# Mutations in a nanobody designed against a SLAP domain-containing protein

The target was a SLAP domain-containing protein from *Heyndrickxia sporothermodurans*, possibly a single domain of it. The site combined β-strands bearing hydrophobic side chains with loops rich in basic residues. All structures and binding outcomes below were computed, and none came from an assay.

Target sequence: MLFSKNKQLRSERAFVLEEKERDFNEDELVDTELSILPNWTDSIEQEYVLRFLNNENEPMKQNKISLSGIEINEDEDGGIIVTAFVRSSLKKAVTLESLPIILIGPEGERLASKVFDLSELGEIPPRTSRPWHFFFSPFDIYSSSIPKNGWRLAFEIQKNNR

Starting nanobody (VHH, 125 residues): DVQLVESGGGLVQPGGSLRLSCAASGRTSSIAYMGWFRQAPGKEREFVVAISDDGSTKDAVSLEGRFTISRDNAKNTVYLQINSLRPEDTAVYYCASEVFYWSGPRVYRSLFDYWGQGTLVTVSS

In silico complex, binder last:
Amino acid sequence: MLFSKNKQLRSERAFVLEEKERDFNEDELVDTELSILPNWTDSIEQEYVLRFLNNENEPMKQNKISLSGIEINEDEDGGIIVTAFVRSSLKKAVTLESLPIILIGPEGERLASKVFDLSELGEIPPRTSRPWHFFFSPFDIYSSSIPKNGWRLAFEIQKNNR
Amino acid sequence: DVQLVESGGGLVQPGGSLRLSCAASGRTSSIAYMGWFRQAPGKEREFVVAISDDGSTKDAVSLEGRFTISRDNAKNTVYLQINSLRPEDTAVYYCASEVFYWSGPRVYRSLFDYWGQGTLVTVSS
């Protein structure tokens, strides 16, 4: 499953940025370290693959949350399983609860939509990437076919006024 | 939940400049991007430029840098500076906003849920 993702198109861009360790400054992009919940993986091989994939992620702007896609699969009952890193460059650990997520296709078409309760993700440490499975049931899906390339997750976050 | 009001359109000469404004009100704390689209007569609405809540910008490559977006966070207002105006810039300019974040450089028109009424820019001699 994790081995089927085509990484060529994304990998080439990611390799440009990791050559230098940088002195601190306020506009510095930050890397995120892999953080896997206990028992989330079935094998040391899966963990190794996730580490490799996380190392290809581009550095983030500070004080952000992002979703970086890993793979997409259809299940036998017509659902869609999207695997992605939940990345945080926040300064403190964060717990996500309600997160509206849409799956978009290569031309921006909305393919599926669901509000996820991510409390099971636990506290996400600062500057980490945590893999997760996002299930869209057939009820959440608008499209009869799901592209294998060019898809992305998009999400909404309510920002604090402080 | 978000209301957008454009202003600043009008008649200008080729080579001139114009500054458009878009004021946002309502549930502005959820806005991830604000931006500008335009629609020339008989054409589809096309992306011009957008700015995120952190100040980073995305622009249409074909516009050759003549369009500059800026933001006044205190007023929840974005501005579009249009320089070196050409007759082909004649269009209705729409302000739009969206609440979704995504990675990568592409702008997806379908994610912009909130739109202003538009302001007409006419470039003629």
């Amino acid at each position: 499953m994790l081995f089927s993702k085509n990484k060529q198109l994304r990998s080439e861009r990611a390799f440009v940025l990791e050559e230098k360790e940088r002195d601190f400054n306020e506009d510095e992009l930050v890397d995120t370290e892999l953080s896997i919940l206990p028992n989330w993986t079935d094998s040391i091989e899966q963990e190794y693959v996730l580490r490799f994939l996380n190392n290809e992620n581009e550095p983030m702007k500070q004080n952000k949350i992002s979703l970086s896609g890993i793979e997409i699969n259809e299940d036998e009952d017509g659902g869609i399983i999207v695997t992605a890193f939940v990345r945080s460059s926040l300064k403190k650990a964060v717990t996500l609860e309600s997160l509206p997520i849409i799956l978009i296709g290569p031309e921006g078409e909305r393919l599926a939509s669901k509000v996820f309760d991510l409390s099971e993700l636990g506290e996400i440490p600062p500057r980490t990437s945590r893999p997760w499975h996002f299930f869209f049931s057939p009820f959440d899906i608008y499209s009869s076919s799901i592209p294998k390339n060019g898809w992305r997750l998009a999400f909404e976050i309510q920002k604090n006024n402080r | 939940d978000v209301q957008l009001v454009e202003s600043g359109g009008g008649l200008v000469q080729p080579g001139g400049s114009l500054r458009l404004s878009c004021a946002a009100s309502g549930r502005t704390s959820s806005i991830a991007y604000m931006g500008w689209f335009r629609q020339a007569p008989g054409k589809e609405r096309e992306f011009v430029v957008a700015i995120s809540d952190d100040g980073s910008t995305k622009d249409a490559v074909s516009l050759e840098g003549r369009f500059t977006i800026s933001r006044d966070n205190a007023k929840n207002t974005v501005y579009l500076q249009i320089n070196s105006l050409r007759p082909e810039d004649t269009a209705v300019y729409y302000c739009a906003s969206e609440v979704f974040y995504w990675s990568g450089p592409r702008v997806y028109r379908s994610l912009f849920d909130y739109w202003g009424q538009g302001t007409l820019v006419t470039v003629s001699s």

Numbering is sequential along each chain and follows no antibody scheme. In the starting model, the binder's CDR3 lay along target residues R152 to E156 and reached I102, I104 and the loop from P106 to R110. CDR2 aspartates paired with target K61, K64 and K159. Each round mutated the parent, meaning the best binder so far.

## Round 1: S30E

S30E was predicted to bind more loosely than the parent. In CDR1, S30 had only grazed target E156 and Q158, and the variant had no reliable pose. Repulsion between the new glutamate and target E156 was one possible cause.

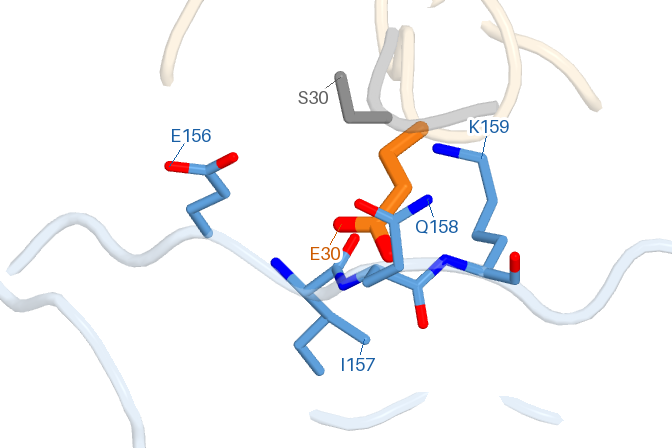
S30E overlaid on the parent's pose near target E156 and Q158, with the old side chain gray, the new one orange and target residues blue. These views use one predicted model apiece and draw its polar contacts as dashes; the text goes by what most predictions agree on, which may be fewer bonds.

## Round 2: S56E/R106K

With S56E/R106K, predicted binding went up, and the variant became the parent. CDR2 position 56 still brushed target K61. In CDR3, lysine kept the arginine's hydrogen bond to the target P106 backbone and its salt bridge with E107. The pose shifted, but these unchanged contacts did not explain the gain, and neither mutation could be credited alone.

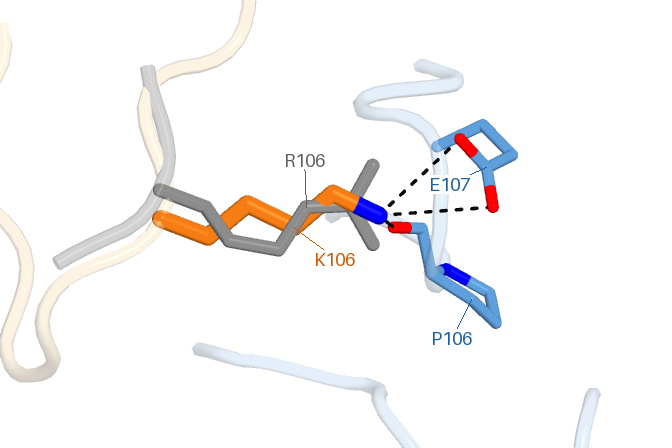
R106K beside target P106 and E107.

## Round 3: S29F

Of the parent and the S29F variant, the better predicted binder was the parent, by far. S29 in CDR1 had made only glancing contact with target K159, and the phenylalanine variant could not be placed with confidence. So slight a contact did not account for the loss.

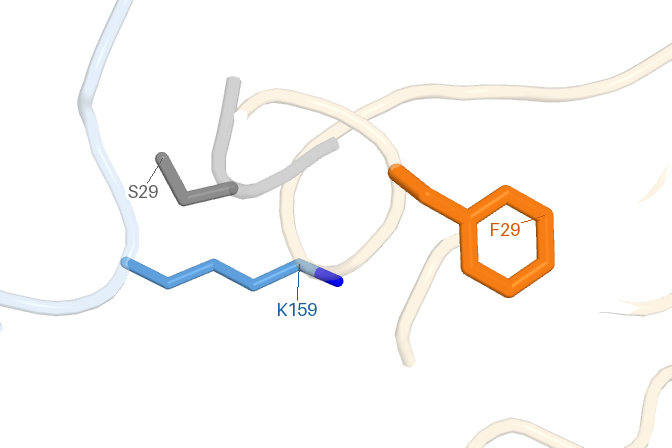
S29F overlaid on the parent's pose near target K159.

## Round 4: D53P/Y101R

The D53P/Y101R variant was predicted to bind much worse. D53 in CDR2 had formed a salt bridge with target K64, while Y101 in CDR3 packed against target F155 and hydrogen-bonded to it backbone to backbone. No dependable pose remained. Losing either the acid or the aromatic ring could have been responsible.

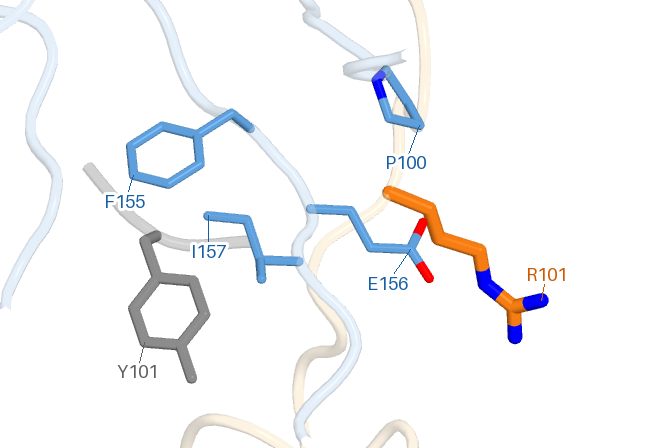
Y101R overlaid on the parent's pose near target F155 and I157.

## Round 5: V99R

Our calculations indicated that V99R favored complex formation, and it was carried forward. Like the valine, this CDR3 arginine packed against target E156, though in a shifted pose and close to the like-charged target R110. A positive charge beside E156 may have outweighed that repulsion.

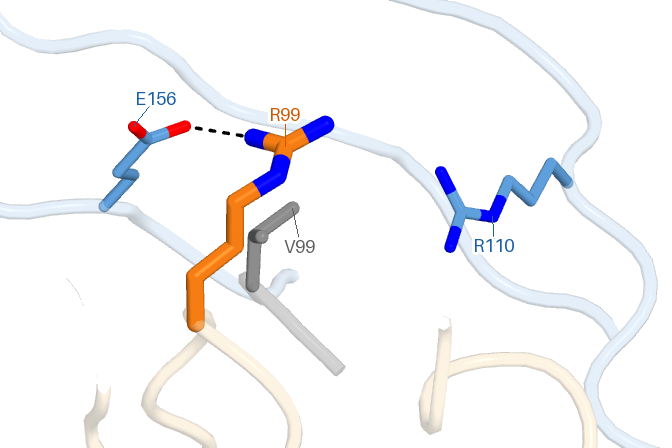
V99R with target E156 and R110.

## Round 6: S103P/K106R

S103P/K106R was expected to bind far more loosely than the parent. In CDR3, S103 had hydrogen-bonded to the target L67 backbone and, through its own backbone, to target R152. K106 had bonded to the target P106 backbone. The variant's pose was uncertain. Proline, lacking a hydroxyl and an amide hydrogen, was the likelier culprit, but it was not tested alone.

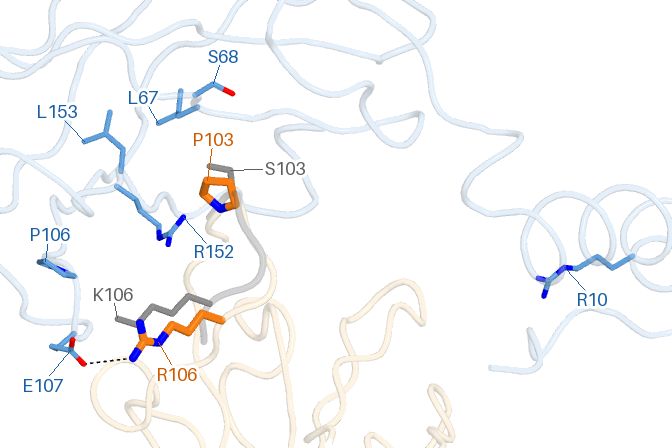
S103P/K106R near target L67, R152, P106 and E107.

## Round 7: S110V

With S110V, predicted binding fell sharply. The binder's S110, in CDR3, had hydrogen-bonded to the target G108 backbone and, through its own backbone, to target R110. The variant yielded no trustworthy pose. Valine has no hydroxyl, which suggested that this loop needed a polar partner.

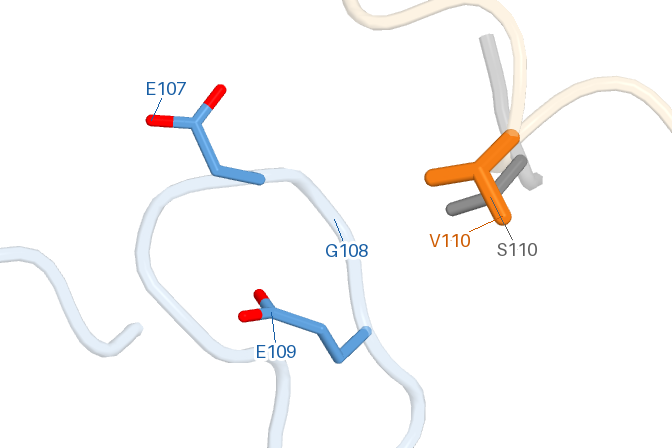
S110V overlaid on the parent's pose near target E107, G108 and E109.

## Round 8: S30E/S110V

Between the parent and S30E/S110V, the predictions strongly preferred the parent. S30 had no persistent target contact, whereas binder S110 had bonded to target G108 and R110. Again no pose was reliable, so the CDR1 glutamate offered no evident rescue of the valine.

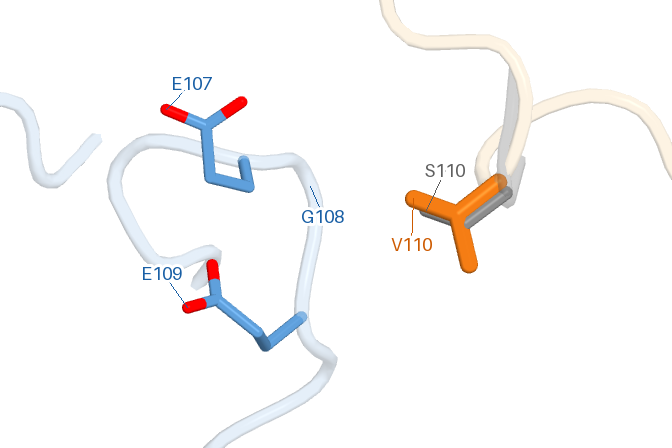
S110V overlaid on the parent's pose beside target residues E107 to E109.

## Round 9: E56T

The E56T variant was predicted to bind about as well as the parent, which was retained. The CDR2 glutamate had rested against target K61, and threonine hydrogen-bonded to it instead. A negative charge thus seemed dispensable here.

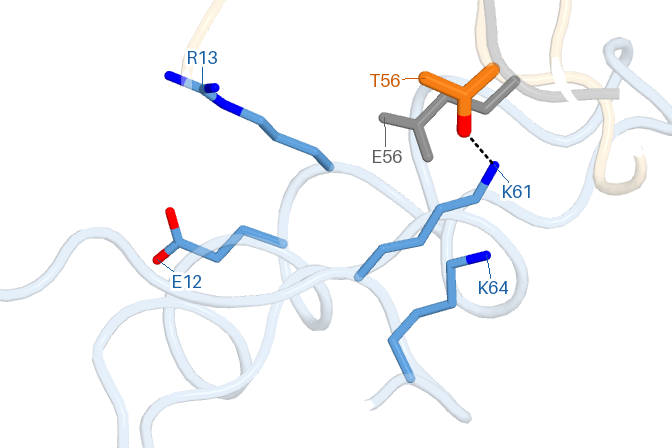
E56T near target K61 and K64.

## Round 10: S29F/K106R

Our calculations indicated that S29F/K106R disfavored complex formation. Where S29 had skimmed target K159, F29 packed against Q158. Binder R106 kept the hydrogen bond to the target P106 backbone and added a salt bridge with E107. These apparently useful contacts left the decline unexplained.

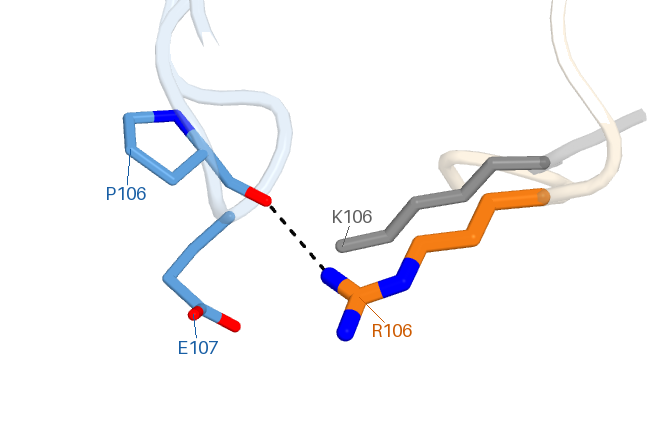
K106R with target P106 and E107.

## Round 11: E56R

E56R was predicted to bind less tightly than the parent. The CDR2 arginine still packed against target K61, but it brought like charges together, and the pose moved. Since glutamate and threonine had performed alike, repulsion was a likelier explanation than loss of the acid.

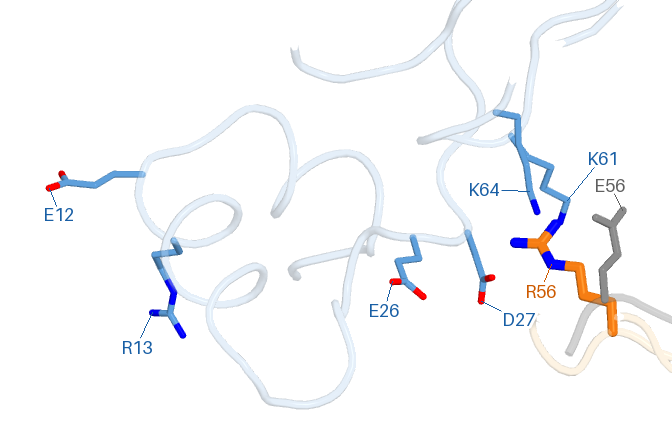
E56R near target R13, K61 and K64.

## Round 12: S52D

With S52D, predicted binding stayed level, and the parent was kept. S52 in CDR2 had no lasting target contact, while aspartate formed a salt bridge with target K64. The cost of desolvating the charges may have offset their attraction.

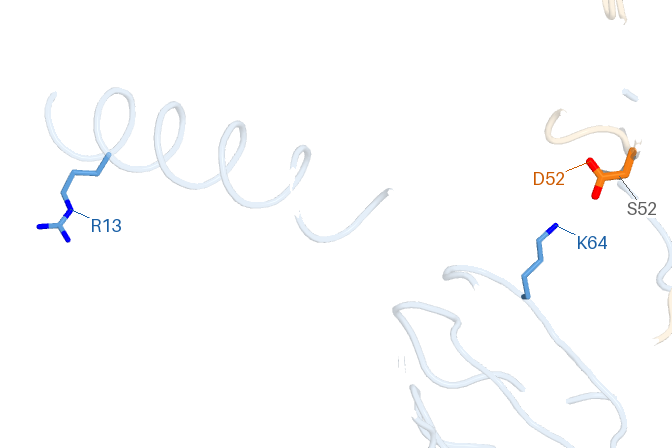
S52D near target R13 and K64.

## Round 13: L111Y

Of the parent and L111Y, the parent was by far the better predicted binder. L111 in CDR3 had packed against target I104, and the variant had no credible pose. Tyrosine may have been too large or too polar for this aliphatic patch.

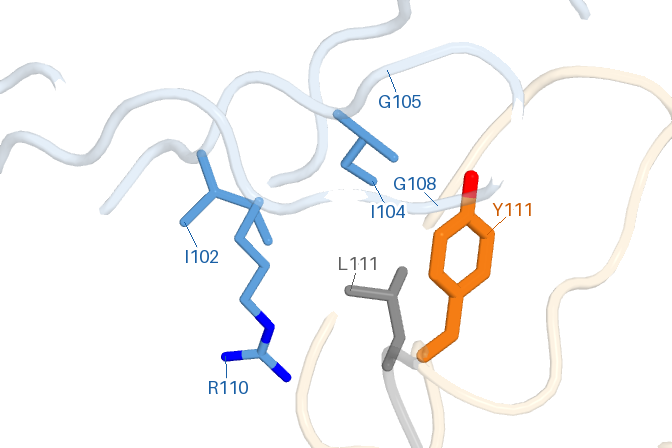
L111Y overlaid on the parent's pose near target I102, I104 and R110.

## Round 14: S29F/W102V

The S29F/W102V variant was predicted to bind better and became the parent. F29 lost the serine's faint contact with target K159, while V102 in CDR3 packed against target R152 and A154 as tryptophan had.

In the shifted pose, binder I31 met target I157, and binder R99 escaped its clash of charge with target R110. Binder D53 switched from target K159 to K64, and binder D54 gave up K64 while gaining K61. The smaller valine may have let CDR3 settle differently, but W102V was not tested alone.

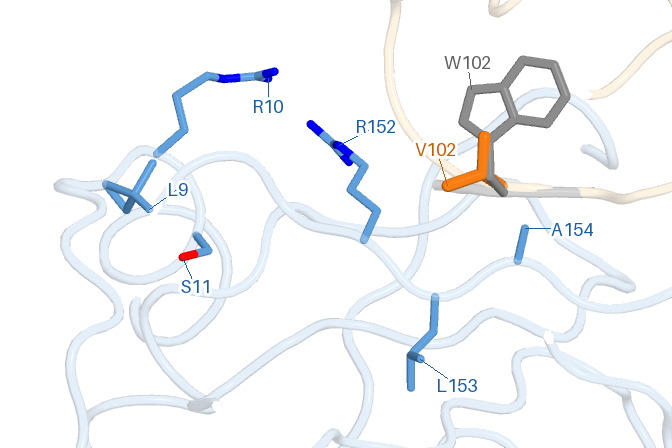
W102V against target R152, L153 and A154.

## Round 15: S110V

Our calculations indicated that S110V strongly disfavored complex formation in this parent too. Valine lost the serine's hydrogen bonds to target G108 and R110 and only grazed the latter. The pose moved, separating binder I31, D53 and F100 from target I157, K64 and R110, respectively. The serine therefore appeared to help position the wider interface.

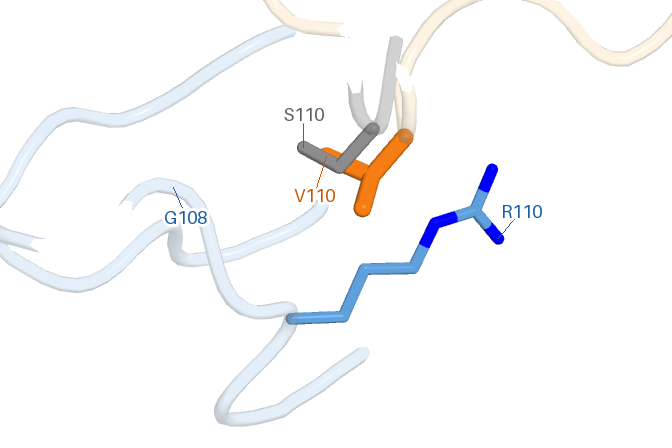
S110V beside target G108 and R110.

## Round 16: F100M/Y101M

F100M/Y101M was expected to bind far more loosely than the parent. In CDR3, M100 kept the phenylalanine's packing against target I102 and A154 to E156, but exchanged target R110 for I101. M101 kept its packing and backbone bond with target F155 but lost S66 and I157.

Target I157 also lost its packing with binder I31 and its backbone bond with binder R99, although binder D54 regained target K64. Flexible methionines may have covered this strand less well than rigid rings, though their separate effects were unresolved.

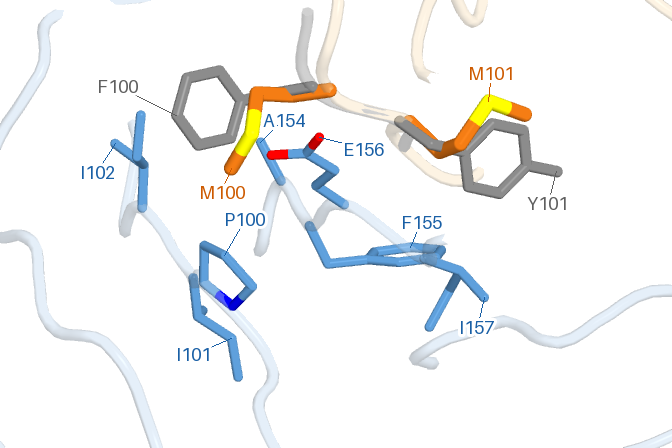
F100M/Y101M near target I102, A154, F155 and I157.

## Round 17: E98S

With E98S, predicted binding rose, and the mutation was kept. The CDR3 glutamate had scarcely reached target I157, and serine made no stable contact. As the pose shifted, binder D54 gained a salt bridge with target K64, and binder L111 packed against target I102. Binder I31 and R99 lost their contacts with target I157, and binder F100 left target R110. The benefit was probably indirect, since the serine itself did not engage the target.

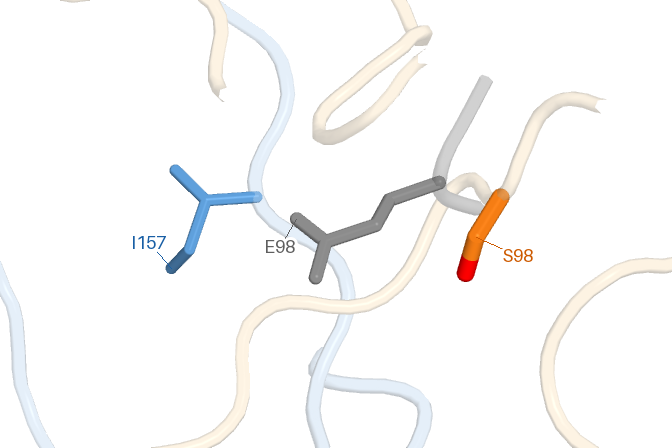
E98S near target I157.

## Final design

The best design carried S29F/S56E/E98S/V99R/W102V/R106K. It was predicted to bind far better than the starting nanobody, with a confidently modelled interface.

Final sequence: DVQLVESGGGLVQPGGSLRLSCAASGRTFSIAYMGWFRQAPGKEREFVVAISDDGETKDAVSLEGRFTISRDNAKNTVYLQINSLRPEDTAVYYCASSRFYVSGPKVYRSLFDYWGQGTLVTVSS

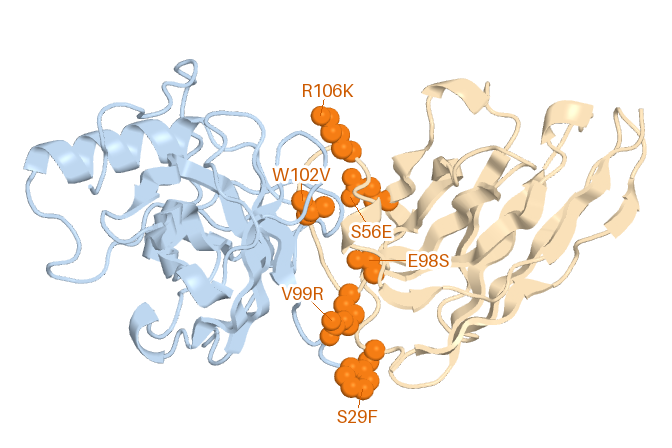
The final complex, with the target pale blue, the binder pale orange and side chains that differ from the start as orange spheres.

## What the predictions favored at this site

The predictions favored a CDR3 that paired its backbone with target F155 and covered the neighboring hydrophobic surface. Aromatic F100 and Y101 served together against target I102 and A154 to I157, while valine sufficed at binder position 102. Binder L111 and Y108 covered target I104, and the small, polar S110 hydrogen-bonded to the target's G108 and R110.

Around this core, the models favored complementary charges. Binder D53 paired with target K159, D54 with K61 and K64, D113 with R110, and R99 with E156. Binder position 56 accepted glutamate or threonine, and a short neutral residue was preferred to glutamate at 98.

The predictions argued against valine at binder position 110, tyrosine at 111, methionines at 100 and 101 together, arginine at 56 and glutamate at 30. Both proline-containing variants also fared badly, although each carried another mutation. Phenylalanine at 29 appeared in an improved variant only when introduced with W102V, and an added salt bridge did not by itself ensure better predicted binding.